Target, peroxynitrite isomerase THAP4-like isoform X1 (possibly a single domain of it): MSTSSSSSVPIHDAVKCIEWLLGHWKSETSKGQFPTIETFTYQEEAVFSHVGQPMLNFSFNATHPETSKPLHRETGFLRINPGTNQAAYLAAQNFGLVELEEGTVEGTEINLESTTIGRMSFANDPCVTKIKRKFKLTAPDTLEQTVYMATTKTPELKEHLWVQYKR

Starting minibinder, 82 residues: MTKEEKIEELDRKDEQLLNQLEDDLQMFINMMKADGDDKLSKIEKKEIEKQTALVKRKAAAVLKRARKRNGGKFHYNLLGQQ

This is the structural model for those sequences.
């Protein structure tokens, strides 16, 4: 008796333009930082997968490198409008923020900007009011994510976080 | 641009920097407290204390230069203090 398992489902044509995101990505410990404070250490794993729909599933899971304690967690869907380069990013974050972002794919770069942000009533400050996000494949095994953020205290978008991942 | 307009521009830039220092520090603290306020480890407490002290030192330098420029009229409530 022969048994085999296959996880492969044909990728939907609409998301072929972002298939370069597929797989498991890990950040190097010293690459993440907030811009005005001293660099601190954390590790983050990013996973992009699909089930053949015109979207990718994603998760981002940060952990403390010394204690393995889970930190920031984010999950959602990155959708492509079939026949276009229009992208939508639907996310929930464990700190009590949900958000929709829209933008475009150009080559191996994705630029997104928030259209709707919701937050739970007991979320801690700072109160996020706008997010802009870039994903860029800078080498076959290297992914960069840059997050720009505005808050009620800092209402202009400014670079907030830069992360480099390897696969 | 007049002298007064230049001073106001520099005041706005210093206030923005102070606000960003506080936002970044608070986001760092929130990340360290991901399991809840009551479950900080010794490592996380030490990291929070280090970053808080650094932010206070950076903010003090900004406040000193802004107050000197403005004849003592620059006010900022760092971390809800003062």

The binder's first helix lies along target F34, T36, I37, F40, P126, M149, T151 and K153. The following loop meets target K69, L71 and F95, and the second helix reaches target E38, H64 and T67. Nothing here is measured: all structures and binding effects are model predictions. Each variant is made from, and compared with, the best design so far, the incumbent.

## Variant 1

Binder D23 hydrogen-bonds to target T151 and T154, while binder F28 rests on target F34, I37 and F40. Is predicted binding diminished in the D23->W, F28->M variant?

Yes, greatly, and no reliable pose emerges. Tryptophan may be too bulky beside the threonines, or methionine a poor substitute for the ring.

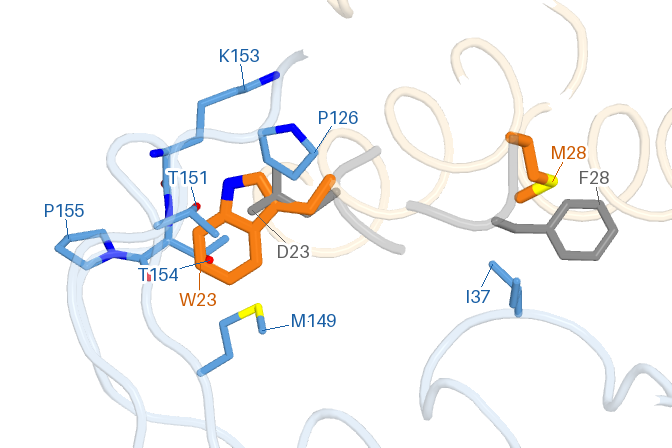
D23->W and F28->M on the incumbent's pose near target I37, P126 and T151, with old side chains gray, new ones orange and target residues blue. Throughout, dashed lines are the polar contacts of just the one model drawn; the text counts only contacts that most of the models share.

## Variant 2

Binder L21 touches target T36, binder L54 touches target E38, and binder Q51 hydrogen-bonds to that glutamate's backbone. With L21->I, Q51->M and L54->R, would the modelled complex be more or less stable?

Much less stable; the binder cannot be placed with confidence. Methionine cannot make glutamine's hydrogen bond, one possible cause among three edits.

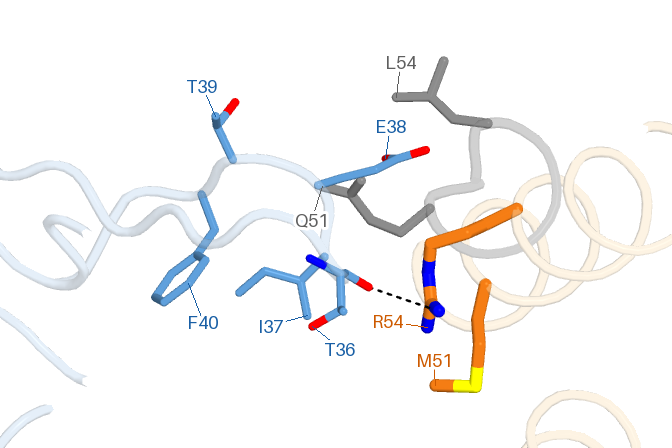
Q51->M and L54->R beside target T36, I37 and E38.

## Variant 3

Binder M27 sits against target F34, P126, M149 and H160; binder N70 has no steady contact. Would M27->L with N70->T hurt the predicted grip?

No, it should hold steady. Leucine keeps those partners except H160, and T70 stays unengaged. Either aliphatic side chain seems to serve this hydrophobic patch.

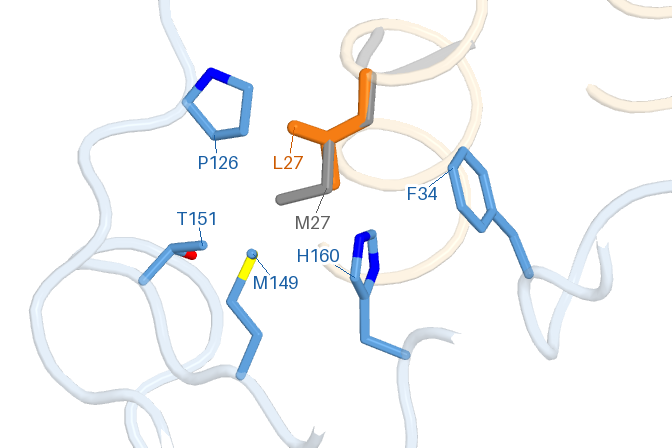
M27->L among target F34, P126, M149 and H160.

## Variant 4

Binder F28 contacts target F34, I37 and F40, and the binder's loop residue A34 lies on target L71 and F95. Is F28->I with A34->L predicted to give a stronger binder, a weaker binder or no change?

A far weaker binder, with its position uncertain. Leucine may crowd the loop, or isoleucine may cover too little of the ring's surface.

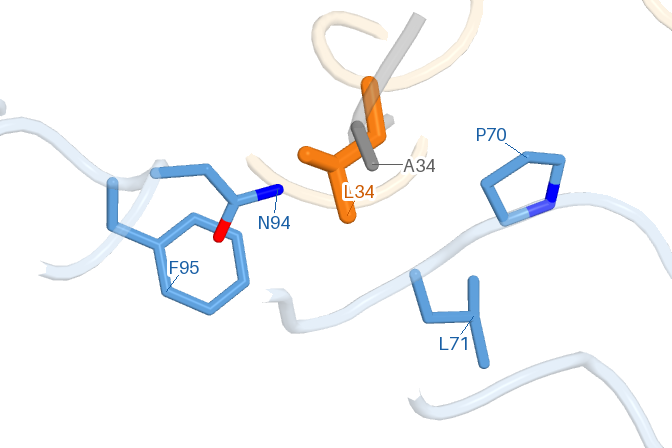
A34->L near target L71, N94 and F95.

## Variant 5

Binder D23 bonds to target T151 and T154, and binder E47 to target H64. Is D23->S with E47->K expected to enhance or reduce affinity?

It is expected to reduce it sharply, leaving no trustworthy pose. Serine may fall short of the threonines, and lysine puts a positive charge where an acid met the histidine.

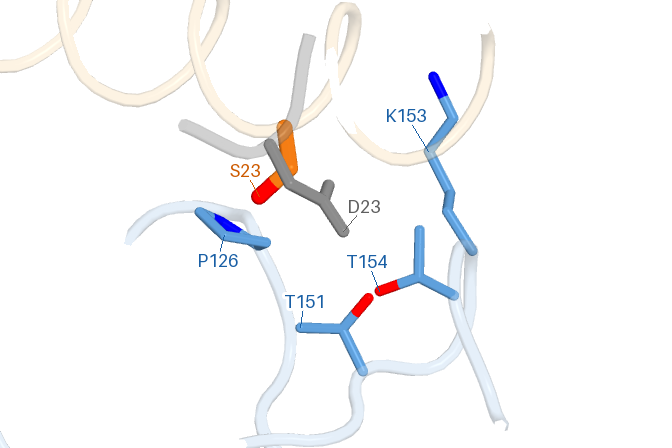
D23->S on the incumbent's pose beside target T151 and T154.

## Variant 6

Besides its threonine bonds, binder D23 touches target P126; binder I43 touches target T67. Is modelled binding diminished with D23->E and I43->V?

Yes. E23 keeps both hydrogen bonds and V43 shifts to target E66, but binder N19 loses its bond to the target K153 backbone. The longer acid may nudge the helix out of place.

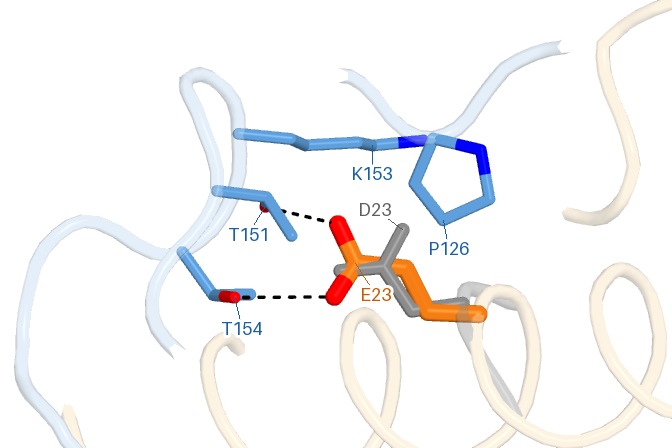
D23->E beside target P126, T151, K153 and T154.

## Variant 7

Binder M27 meets target F34, P126, M149 and H160, and binder A34 meets target L71 and F95. Would M27->F with A34->G make the predicted complex more or less stable?

More stable, and this becomes the incumbent. F27 keeps methionine's partners and adds target V128 and T151, while G34 only grazes the surface. The ring probably fills the hydrophobic patch better, though glycine may also ease the loop.

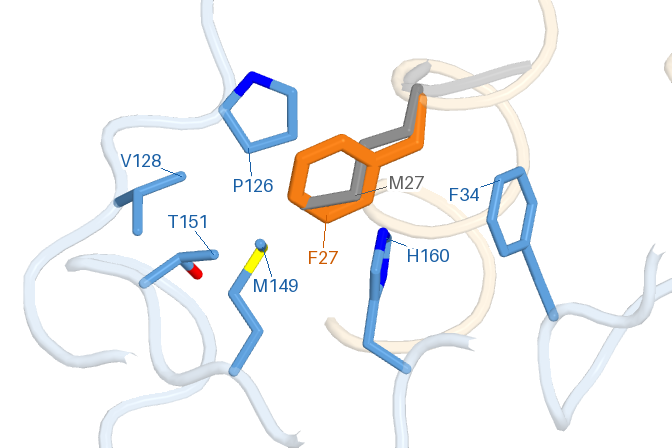
M27->F among target F34, P126, V128, M149, T151 and H160.

## Variant 8

Binder Q26 rests on target P126, binder I43 on target E66 and T67, and binder K50 brushes target E38. Would Q26->K, I43->V and K50->F hurt the modelled grip?

Yes, severely, and no dependable pose remains. Removing a positive charge near target E38 could matter, but the edits cannot be separated.

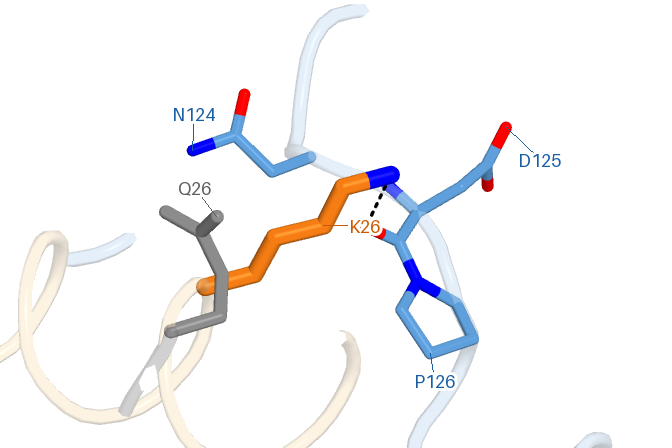
Q26->K near target N124, D125 and P126.

## Variant 9

Binder K6 and D11 make no lasting target contact, while binder I43 touches target E66 and T67. Where does the prediction put K6->E, D11->N and I43->V: stronger, weaker or unchanged?

Essentially unchanged. V43 keeps target T67 and the other two stay clear, although binder Q20 and K39 each lose a hydrogen bond. Valine looks tolerable, shifting suspicion to its companion edits in variants 6 and 8.

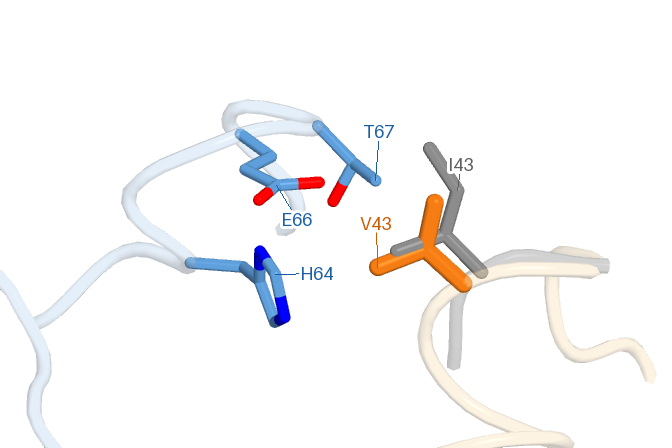
I43->V near target H64, E66 and T67.

## Variant 10

Binder N19 hydrogen-bonds to the target K153 backbone, and binder K39 uses its own backbone to bond to target K69. Is N19->Y with K39->P expected to be affinity-enhancing or affinity-reducing?

Expected to be neither. Y19 still leans on target K153 and P39 skims target K69. Both bonds vanish, suggesting they are dispensable and weakening the case that N19's lost bond explains variant 6.

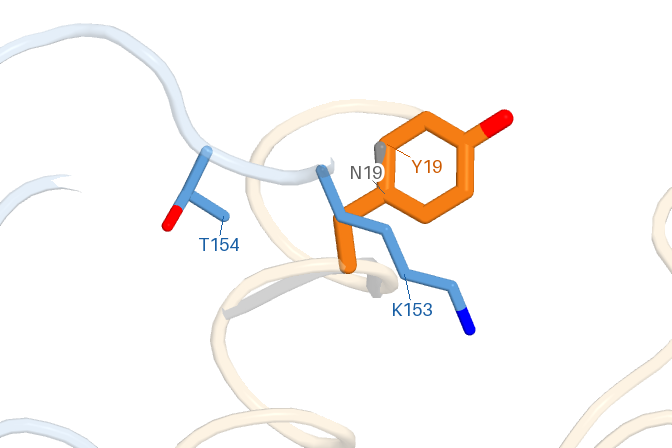
N19->Y beside target K153 and T154.

## Variant 11

Binder D35 grazes target N94; binder E44 hydrogen-bonds to target T67 and lies against target K69. Is computed binding diminished by D35->Q with E44->K?

Yes, drastically, with no credible placement. Two acids disappear and a lysine arrives beside target K69, so repulsion is a plausible cause.

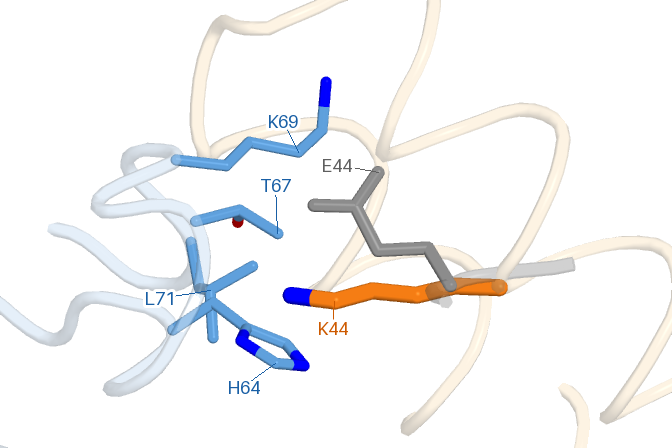
E44->K on the incumbent's pose near target H64, T67 and K69.

## Variant 12

Binder E22 forms a salt bridge with target K153, and binder D23 bonds to target T151 and T154. If E22->M and D23->E went in, would the modelled complex be more or less stable?

Less stable. M22 finds no steady partner, while E23 retains both bonds. The lost bridge may contribute, but glutamate at 23 now features in two setbacks, hinting that length matters.

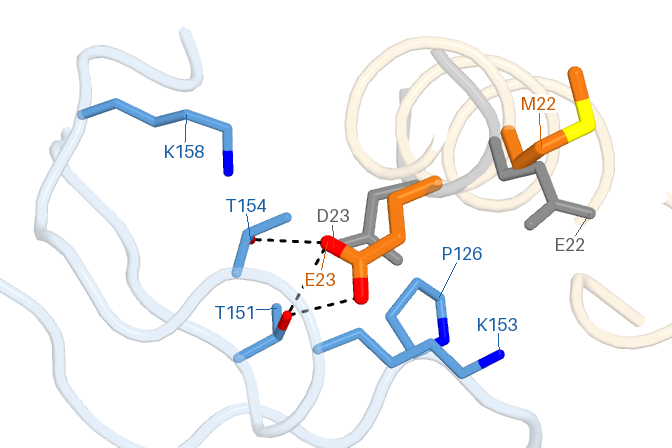
E22->M and D23->E near target T151, K153 and T154.

## Variant 13

Binder L21 touches target T36, binder F27 fills the patch around target M149, and binder D35 brushes target N94. Would L21->K, F27->L and D35->G hurt the predicted grip?

Yes, they would weaken it. K21 bonds to the target T36 backbone and G35 still brushes target N94, but L27 loses target V128, M149 and T151. That fits a preference for the larger ring.

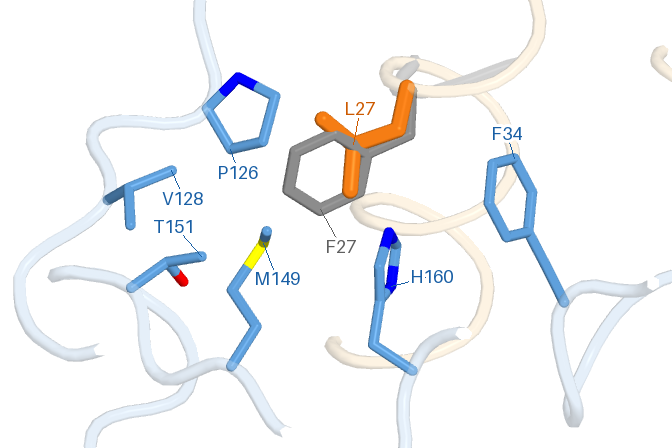
F27->L among target F34, P126, V128, M149, T151 and H160.

## Variant 14

Binder L21 touches target T36, binder M31 rests on target F40 and L71, and binder K33 skims target K69. Sort L21->A, M31->F and K33->R by predicted effect: stronger binder, weaker binder or no change?

Stronger binder, and all three edits enter the incumbent. F31 adds target Y42, H72 and L161 to methionine's partners, A21 still touches target T36, and R33's backbone bonds to target K69. Fuller packing in an aromatic-rich pocket is the likeliest reason, though it is not isolated.

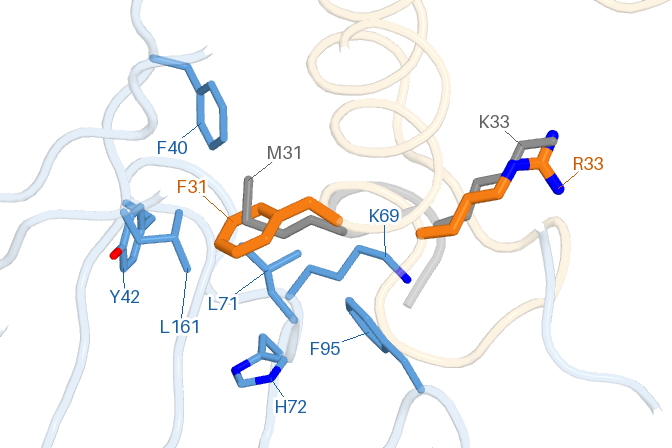
M31->F and K33->R near target F40, Y42, K69, L71, H72 and L161.

## Variant 15

Binder Q26 touches target D125 and P126, and binder N30 bonds to the target D125 backbone. Should Q26->E with N30->M raise or lower predicted affinity?

Neither. E26 gains a salt bridge to target K153 but sits near the like-charged target D125. M30 trades its hydrogen bond for packing on target F95 and P126. Gains and losses may cancel.

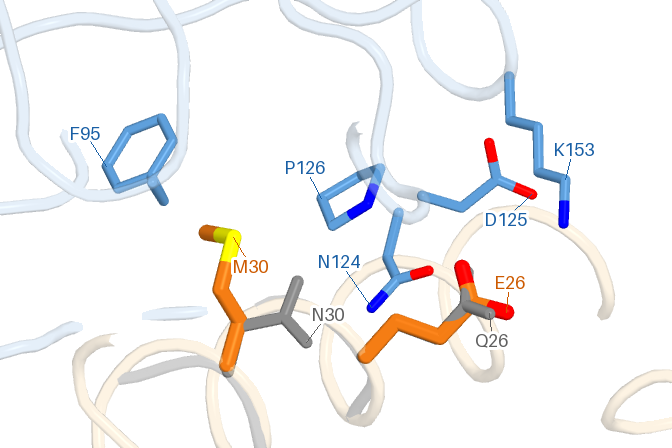
Q26->E and N30->M near target F95, D125, P126 and K153.

## Variant 16

Binder D23 bonds to target T151 and T154, and binder D35 now has no steady partner. Is predicted binding diminished in the D23->N, D35->G variant?

No, it is enhanced, and both edits carry forward. N23 keeps both bonds, G35 grazes target N94 and F95, and binder D37 gains a salt bridge to target K69. Asparagine offers aspartate's reach without a charge to bury, while glycine may let the loop settle; either could be responsible.

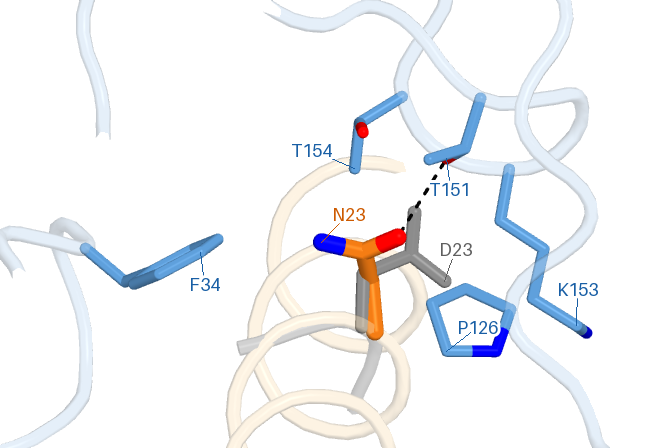
D23->N beside target P126, T151 and T154.

## Variant 17

Binder R33 brushes target K69, binder D37 pairs with that lysine, and binder L54 rests on target I37. With R33->D, D37->E and L54->H, is the computed complex more or less stable?

Far less stable. Neither D33 nor E37 holds a target contact, H54 touches target I37 and E38, and binder F27 loses target F40 and F95. The broken bridge and loosened packing may both contribute.

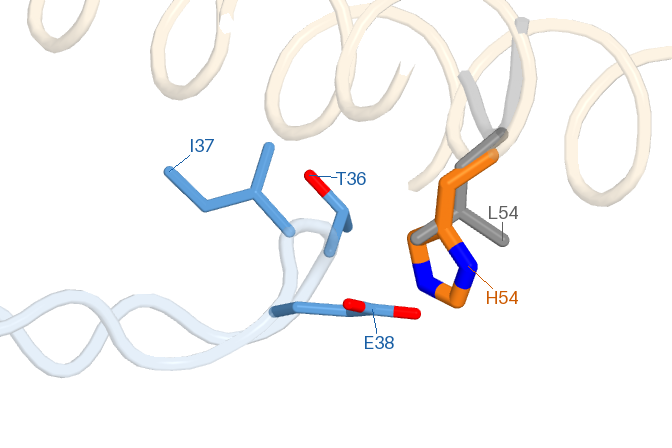
L54->H beside target T36, I37 and E38.

## Variant 18

Binder R33 lightly touches target K69, and binder L54 contacts target I37. Would R33->Q with L54->F hurt the modelled grip?

Yes, badly. Q33 grazes target N124, F54 spreads over target T36, I37 and E38, and binder M32 leaves target H64. These contacts do not explain so large a drop.

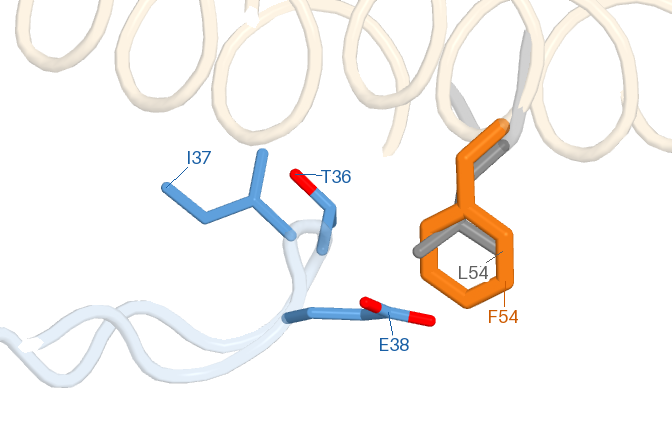
L54->F beside target T36, I37 and E38.

## What this target wants

Variant 16 is the overall best, confidently modelled and predicted to bind far better than the start. It carries L21->A, D23->N, M27->F, M31->F, K33->R, A34->G and D35->G.

Final sequence: MTKEEKIEELDRKDEQLLNQAENDLQFFINFMRGGGDDKLSKIEKKEIEKQTALVKRKAAAVLKRARKRNGGKFHYNLLGQQ

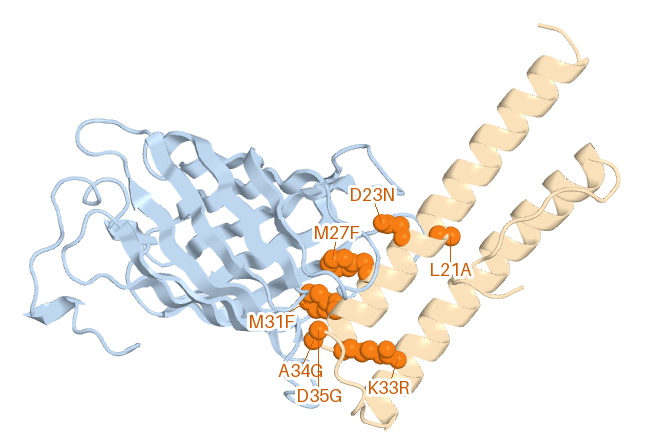
The final complex, target pale blue and binder pale orange, with side chains that differ from the start as orange spheres.

The predictions favor an aromatic core on the binder's first helix: F27 against target F34, P126 and M149, F28 against target I37 and F40, and F31 against target Y42, L71 and H72. Beside it, they favor a short polar side chain at binder 23, with asparagine bonding to target T151 and T154. Binder D24, never varied, bonds to target T36.

Around the core, the favored design has glycines at binder 34 and 35, binder Q51 bonded to the target E38 backbone, and acids at binder 22, 37, 44 and 47 facing target K153, K69, T67 and H64 respectively. Binder positions 19, 39 and 43 appear more forgiving.

Because edits always came in groups, the cautions are tentative. The predictions argue against tryptophan, serine or glutamate at binder 23, losing the rings at 27 or 28, leucine at 34, lysine at 44 or 47, and replacing R33 or L54.